The target is 3-deoxy-manno-octulosonate cytidylyltransferase from Synergistales.

Target sequence: MKTLIVIPARYASTRLPGKPLLRIAGVPLVVRVLRQAMRCTSVTDVLVAADDERIADVVRAEGGQVMLTPPDLPSGGDRVAFAAREYGPADIIFNIQVDDPLVGPDIVDPLTELLAPAECSLIP

Starting binder: MIIEFEVKDIKEAKRKVKEIKKFFKDIGYDKYKSKFIYSVGDEDYEIEEDDEDIKFPEDSKHLYLIIEIEEN

Predicted structure:
């Protein structure tokens, strides 16, 4: 079973430009959410879907996976859909925003277990 | 947070919605929405979960459940 976390990260925002790179306690938002997502042991891959090389550079420096996506996609949901199609088949897809308060193993891992059929683990 | 999961039929989809509702209720988080997406050819179509008479086209290839968890 494949579980994918996709984090859409848009630099060009009208309300808060460069939001994924804004720092809280010295750490960019995209790094904070990426670190929490990477702690989820039930997740196959974590992927940042970025629209800008500045975000991509920060993700790569943190050791994360990043995919550059068309900057003119109309929403975070469209960005996640684009990235998931390019990534490949997944059984569960989590669309997690850079400011999502629920990201982490305390929420994501139990939800993955609830969603997984009992028989899907026959092929690791 | 938005979760997308493929399901084999509507019975499975409704069971998963109920299980997820219980999970979030147990942790004190009860704001979410769900909807179904089905695929015909290269096209995806969506129907809101709260539609009591949900039916799939006969030629649907995939049925997805989407759970949107709203921020409080």
């Amino acid at each position: 079973m494949k579980t994918l976390i996709v984090i859409p990260a848009r630099y060009a925002s009208t309300r808060l430009p460069g939001k994924p790179l804004l720092r809280i306690a010295g750490v960019p938002l995209v790094v904070r959410v990426l670190r929490q997502a990477m702690r989820c042991t039930s997740v196959t891959d974590v992927l940042v879907a970025a629209d800008d090389e500045r975000i991509a550079d920060v993700v790569r420096a943190e050791g994360g996976q990043v995919m550059l996506t068309p900057p003119d996609l109309p929403s975070g949901g469209d960005r996640v859909a684009f990235a998931a199609r390019e990534y490949g088949p997944a059984d569960i897809i989590f669309n997690i925003q850079v400011d999502d308060p629920l990201v982490g193993p305390d929420i994501v891992d139990p939800l993955t277990e609830l969603l997984a059929p009992a028989e899907c683990s026959l092929i690791p | 947070m938005i979760i997308e999961f493929e399901v084999k039929d509507i019975k499975e989809a409704k069971r998963k919605v109920k299980e997820i509702k219980k999970f979030f209720k147990d942790i004190g988080y009860d704001k979410y929405k769900s909807k179904f997406i089905y695929s015909v050819g290269d096209e995806d179509y969506e129907i809101e979960e709260d539609d009591e008479d949900i039916k799939f086209p006969e030629d649907s290839k995939h049925l997805y459940l989407i759970i949107e968890i709203e921020e409080n």

All structures and effects on binding described here are computed predictions, not laboratory measurements.

## Step 1: First strand and helix

What does I3→M + F5→Y + K16→P do to the starting binder, the first parent?

Result: Predicted binding is unchanged, and the parent stays. In the binder's first strand, M3 keeps target F94 and adds I92, L111 and L115, while Y5 keeps target L115 but loses I92. In the helix, P16 cannot make lysine's hydrogen bond to the target L114 backbone. Gains and losses may cancel.

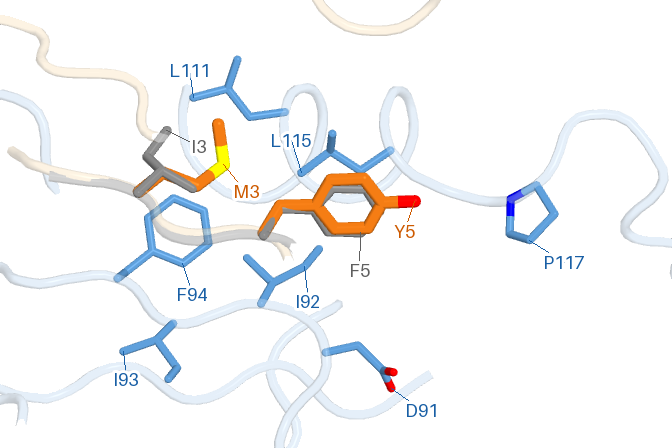
I3→M and F5→Y, with old side chains gray, new ones orange, and target residues including I92, F94 and L115 blue. Throughout, dashed lines are the polar contacts of just the one model drawn; a bond that most other predictions lack is treated as absent in the text.

## Step 2: Helix and second strand

How does the binder fare with K11→E + I20→V + S39→R?

Result: Predicted binding is improved, making this the new parent. Helix residue 20 shifts from target L115 to L111, while binder I67 reaches L115 and binder Y32 meets target L102. The smaller valine may let these hydrophobic surfaces settle together. Positions 11 and 39 make no lasting target contact, but their contribution cannot be excluded.

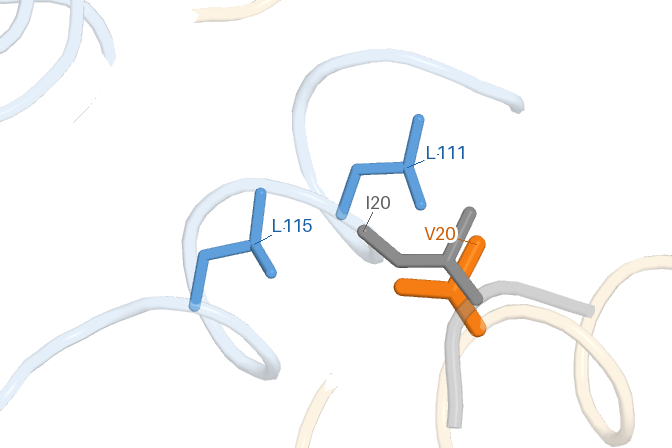
I20→V beside target L111 and L115.

## Step 3: The N-terminus

What happens with M1→Q alone?

Result: Predicted binding is reduced, so M1 stays. Methionine lies among target F94, I96, L102 and I107. Glutamine retains the backbone hydrogen bond to target D100 and adds a bond to the L102 backbone, but keeps only I96 as a packing partner. The extra polar bond apparently cannot repay the lost hydrophobic contact.

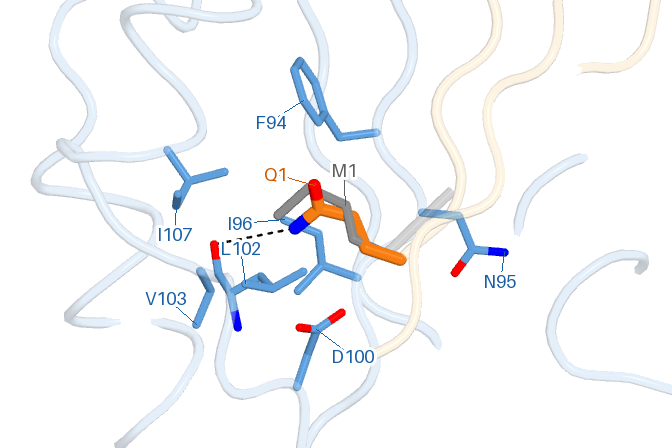
M1→Q among target F94, I96, D100, L102 and I107.

## Step 4: Valines

What follows from K16→V + E19→V + I69→V?

Result: Predicted binding is greatly reduced, and the parent is kept. In the helix, V16 forfeits lysine's hydrogen bonds to the backbone of target L114, L115 and A116, although V19 gains contact with L114. In the fourth strand, the shorter V69 hardly reaches target L102, which binder Y32 also leaves. Either set of losses could matter.

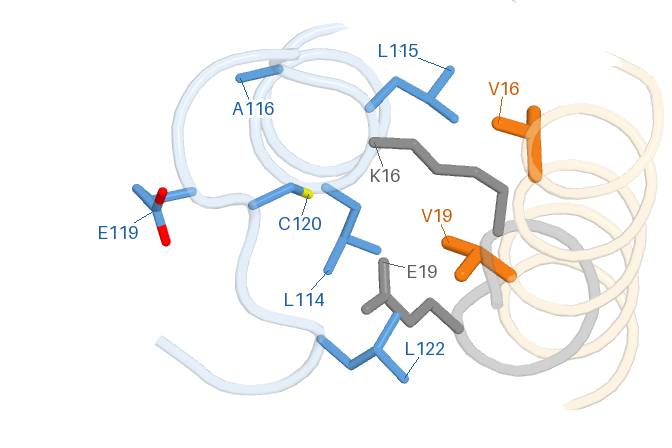
K16→V and E19→V near target L114, L115 and A116.

## Step 5: Positions 16, 19 and 32

How does K16→T + E19→M + Y32→G compare with the parent?

Result: Predicted binding is unchanged, and nothing is carried forward. T16 loses the same hydrogen bonds, M19 rests against target L114, and G32 in the second strand gives up target L102. Lysine's bonds thus seem dispensable here. That casts suspicion on I69→V in step 4, though M19 may be compensating in this variant.

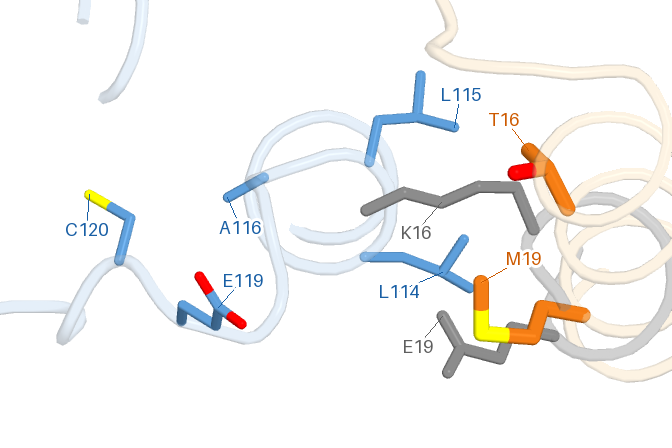
K16→T and E19→M beside target L114, L115 and A116.

## Step 6: Positions 4, 19 and 23

What is the effect of E4→A + E19→P + F23→M?

Result: The set is dropped, with predicted binding greatly reduced. A4 preserves the strand's backbone hydrogen bond to target I93. P19 meets target L114, but M23 loses that residue, and binder K16 loses its bond to it. Proline may distort the helix, and methionine lacks phenylalanine's broad ring; their effects are not separated.

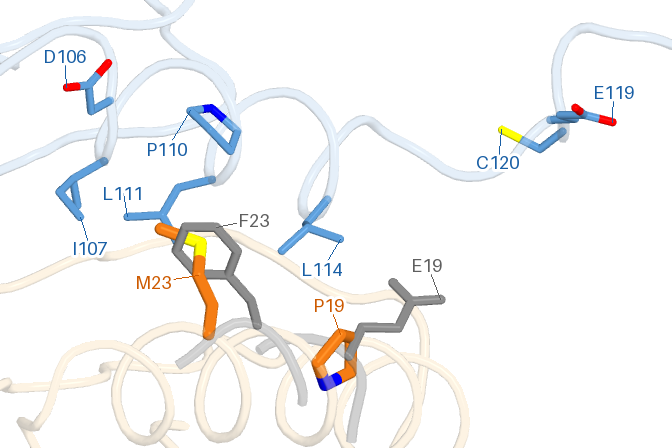
F23→M and E19→P facing target I107, P110, L111 and L114.

## Step 7: The fourth strand

Does L63→K make a difference?

Result: Predicted binding is improved, and K63 joins the parent. Neither leucine nor lysine makes a persistent target contact here, so the contacts do not explain the gain. Lysine may better suit the binder's own surface or charge balance.

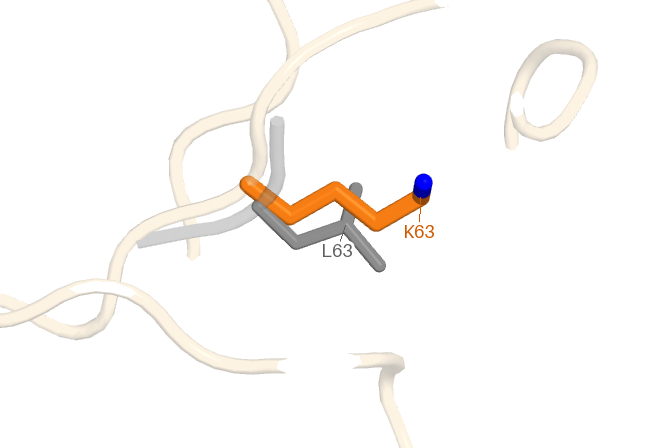
L63→K, with no target residue near enough to show.

## Step 8: Two aromatics and a lysine

What comes of F23→L + Y29→L + K55→N?

Result: This combination leaves predicted binding reduced and is set aside. L23 holds target P110, L111 and L114 but loses I107, as does binder F24. Loop residue L29 picks up I107, while N55 stays off the interface. Leucine may cover the target helix less fully than the ring of F23.

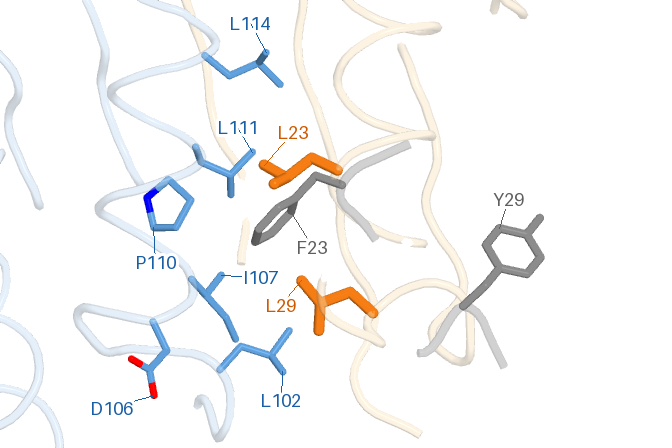
F23→L and Y29→L with target L102, I107, P110, L111 and L114.

## Step 9: Acidic residues

How does the binder respond to E19→A + E48→D + D51→T?

Result: Predicted binding is improved, and all three replacements enter the parent. A19 only grazes target L114, as glutamate does, and loop positions 48 and 51 remain off the interface. Binder K16 trades a hydrogen bond to the backbone of target L114 for one to L115. Alanine's helix preference or the lower negative charge might help; the contacts offer little explanation.

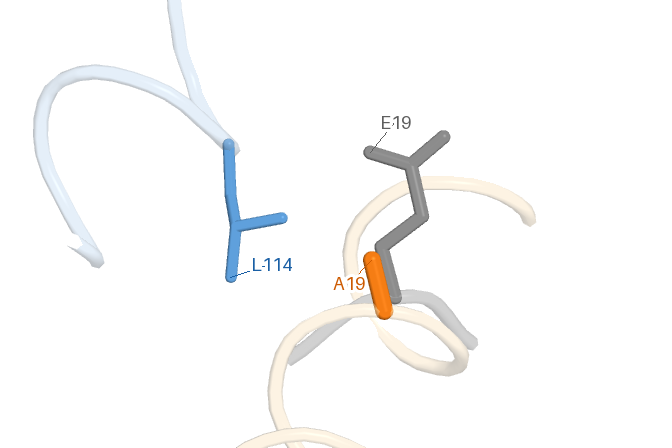
E19→A next to target L114.

## Step 10: Positions 27, 58 and 64

Where does I27→L + E58→S + Y64→F lead?

Result: With predicted binding unchanged, the parent stands. Either side chain at helix position 27 merely brushes target I107, and neither loop position 58 nor strand position 64 engages the target. Binder Y29, which touches target L102 in this parent, lets go at no evident cost.

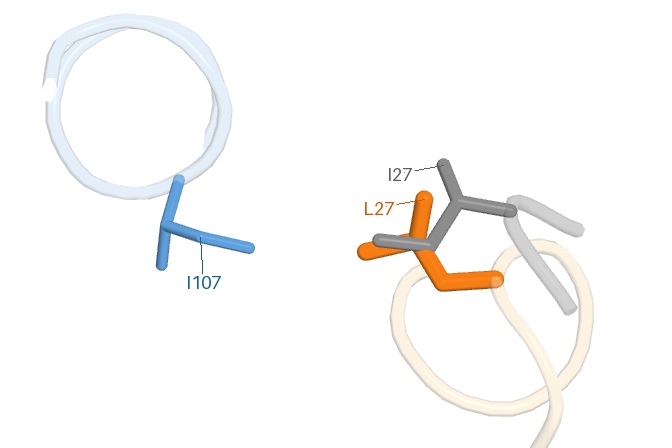
I27→L next to target I107.

## Step 11: Two aromatics and a glutamate

What does F23→L + Y29→L + E52→G do?

Result: Predicted binding is sharply reduced, and the parent remains. Binder residues 23 and 24 again lose target I107, while residue 29 moves from target L102 to I107. The repeat suggests that the leucine pair fits poorly. The larger drop than in step 8 could reflect the different parent or a more flexible loop at G52, which is off the interface.

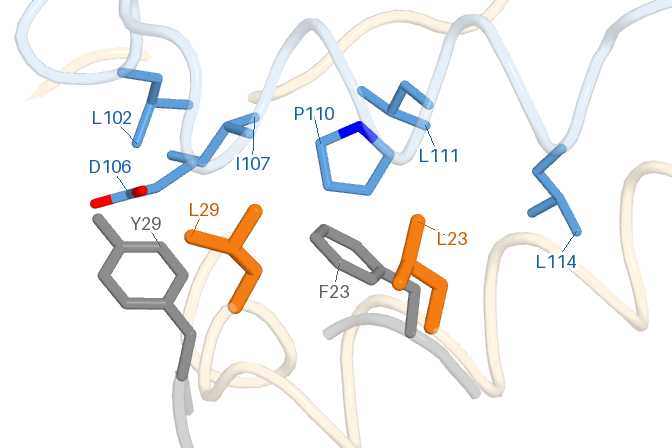
F23→L and Y29→L near target L102, I107, L111 and L114.

## Step 12: Position 4

What happens when E4→A is made by itself?

Result: Predicted binding is unchanged, and E4 is retained. The hydrogen bond to target I93 joins backbone to backbone, so alanine makes it too. This points to the helix replacements as the likelier cause of the drop in step 6.

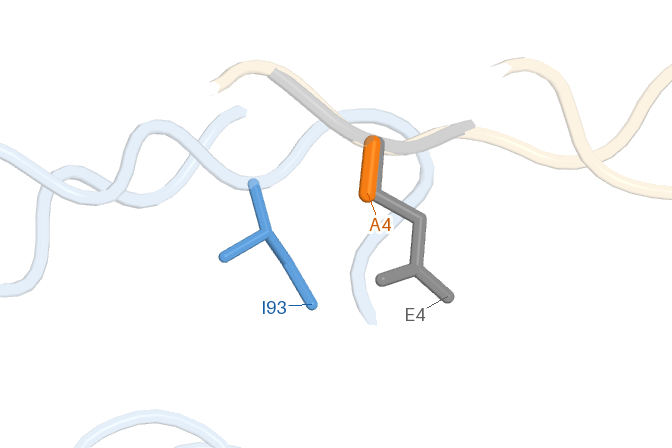
E4→A alongside target I93.

## Step 13: Positions 3, 6 and 20

How does I3→L + E6→Q + V20→P turn out?

Result: Predicted binding is greatly reduced, so none is adopted. The strand contacts persist, with L3 against target F94 and L115 and Q6 skimming D91. P20 shifts from target L111 to L115, and binder F24 loses target I107. Proline lacks the backbone NH used in helical hydrogen bonds and may disturb this stretch, although step 1 tolerates it at position 16.

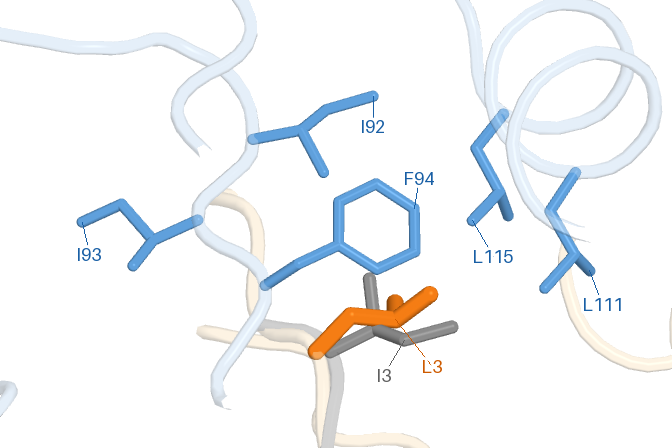
I3→L among target I92, F94, L111 and L115.

## Step 14: Along the helix

What is the outcome of A19→Y + V20→S + F24→L?

Result: Predicted binding comes out unchanged, leaving the parent in place. Y19 scarcely meets target L114, S20 has only slight contact with L111 and L115, and L24 loses target I107 and L111. Meanwhile, binder M1 and I27 gain contact with I107, which may offset the losses.

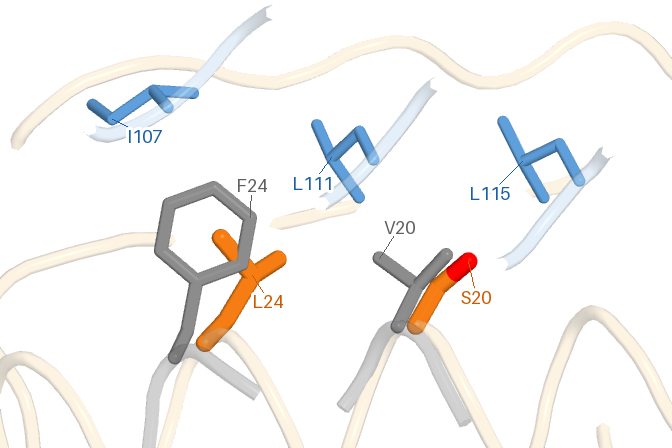
V20→S and F24→L opposite target I107, L111 and L115.

## Step 15: Positions 5, 8 and 67

What does F5→M + K8→D + I67→Q bring?

Result: The parent is kept, because predicted binding is greatly reduced. M5 still meets target I92 and L115, but Q67 in the fourth strand almost loses L115. Loop position 8 has no lasting contact either way. A polar amide beside the target's leucine and the loss of the F5 ring are both plausible causes.

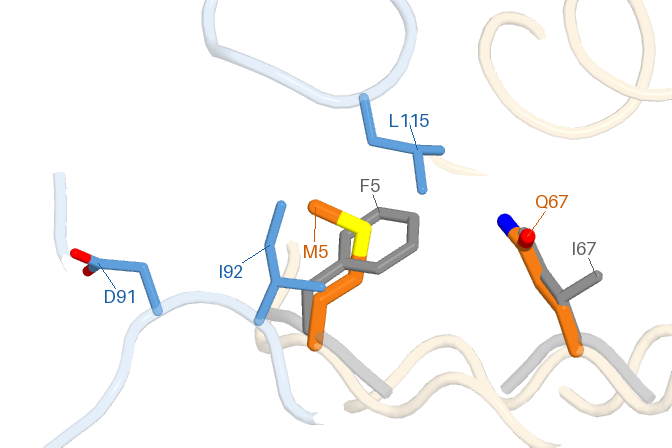
F5→M and I67→Q near target D91, I92 and L115.

## Step 16: Positions 2, 24 and 69

How does the binder do with I2→M + F24→M + I69→E?

Result: Predicted binding is reduced, and the replacements are discarded. M2 keeps its backbone bond to target N95 and adds packing there. M24 loses target I107 and L111, and binder F23 also leaves I107. Since step 14 tolerates a similar loss at position 24, the charge of E69 against hydrophobic target L102 is a reasonable suspect.

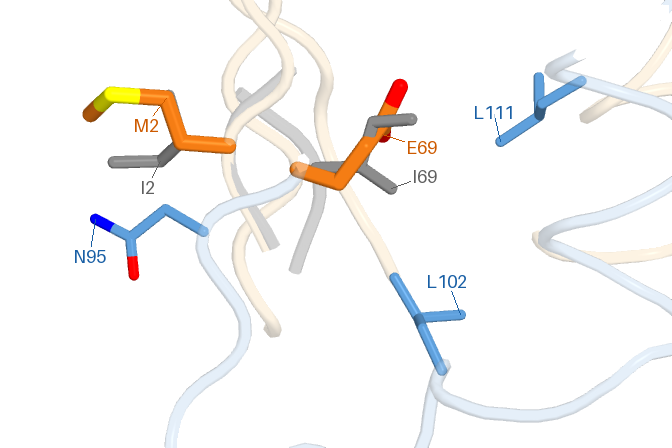
I2→M and I69→E with target N95, L102 and L111.

## Step 17: Positions 3, 23 and 71

What follows from I3→V + F23→E + E71→S?

Result: Here predicted binding is reduced, and the parent stays. V3 retains target F94 and L115, while S71 in the fourth strand loosens its contact with target P101. E23 keeps target L114 but loses I107, P110 and L111, suggesting that a carboxylate is ill suited to this nonpolar face.

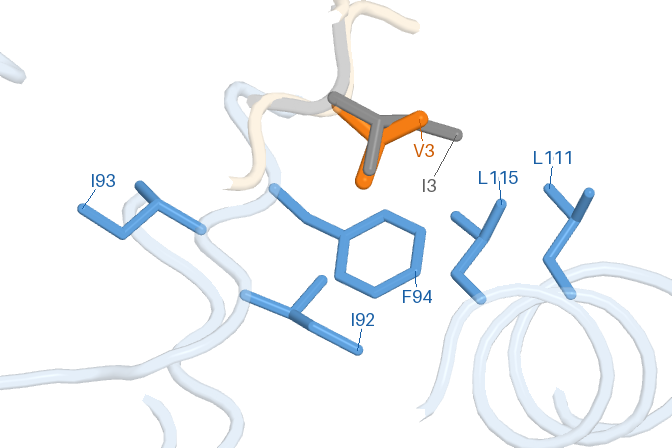
I3→V among target I92, F94, L111 and L115.

## Step 18: Position 58

Does E58→S matter on its own?

Result: Predicted binding is unchanged, so E58 remains. Neither side chain at this loop position engages the target, consistent with step 10.

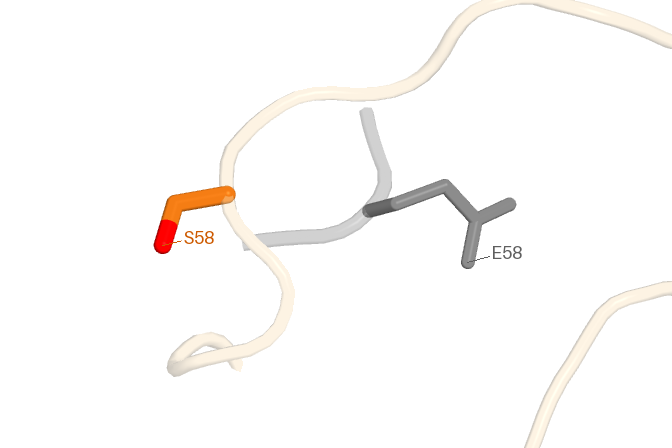
E58→S, with the old binder overlaid on the new pose and no target residue close enough to draw.

## The best design

The parent formed in step 9 is the best overall, with predicted binding greatly improved over the start. It carries K11→E + E19→A + I20→V + S39→R + E48→D + D51→T + L63→K.

Final binder: MIIEFEVKDIEEAKRKVKAVKKFFKDIGYDKYKSKFIYRVGDEDYEIDEDTEDIKFPEDSKHKYLIIEIEEN

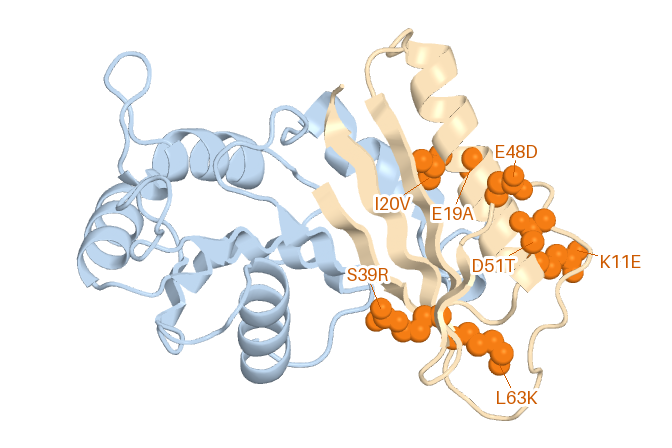
The final complex, with the target pale blue, the binder pale orange, and side chains that differ from the start as orange spheres.

## What this target wants

The predictions favor a binder that pairs a strand with the target's strand and covers the adjacent hydrophobic surface. Binder positions 2 and 4 bond to target N95 and I93 through the backbone, so position 4 can do without a long side chain. Methionine at position 1, against target F94, I96 and L102, is preferred to polar glutamine. Binder I3 and F5 extend the nonpolar cover across target F94, I92 and L115.

On the binder's helix, the predictions favor phenylalanine at 23, spanning target I107, P110, L111 and L114, with a small residue such as valine at 20. Positions 16 and 24 appear more forgiving. In the fourth strand, isoleucines at 67 and 69 suit target L115 and L102, respectively.

Grouped replacements suggest avoiding proline at 19 or 20, loss of the ring at 5 or 23, a polar residue at 67, and a shorter or charged one at 69. Positions outside the interface also deserve attention, since L63→K alone improves predicted binding.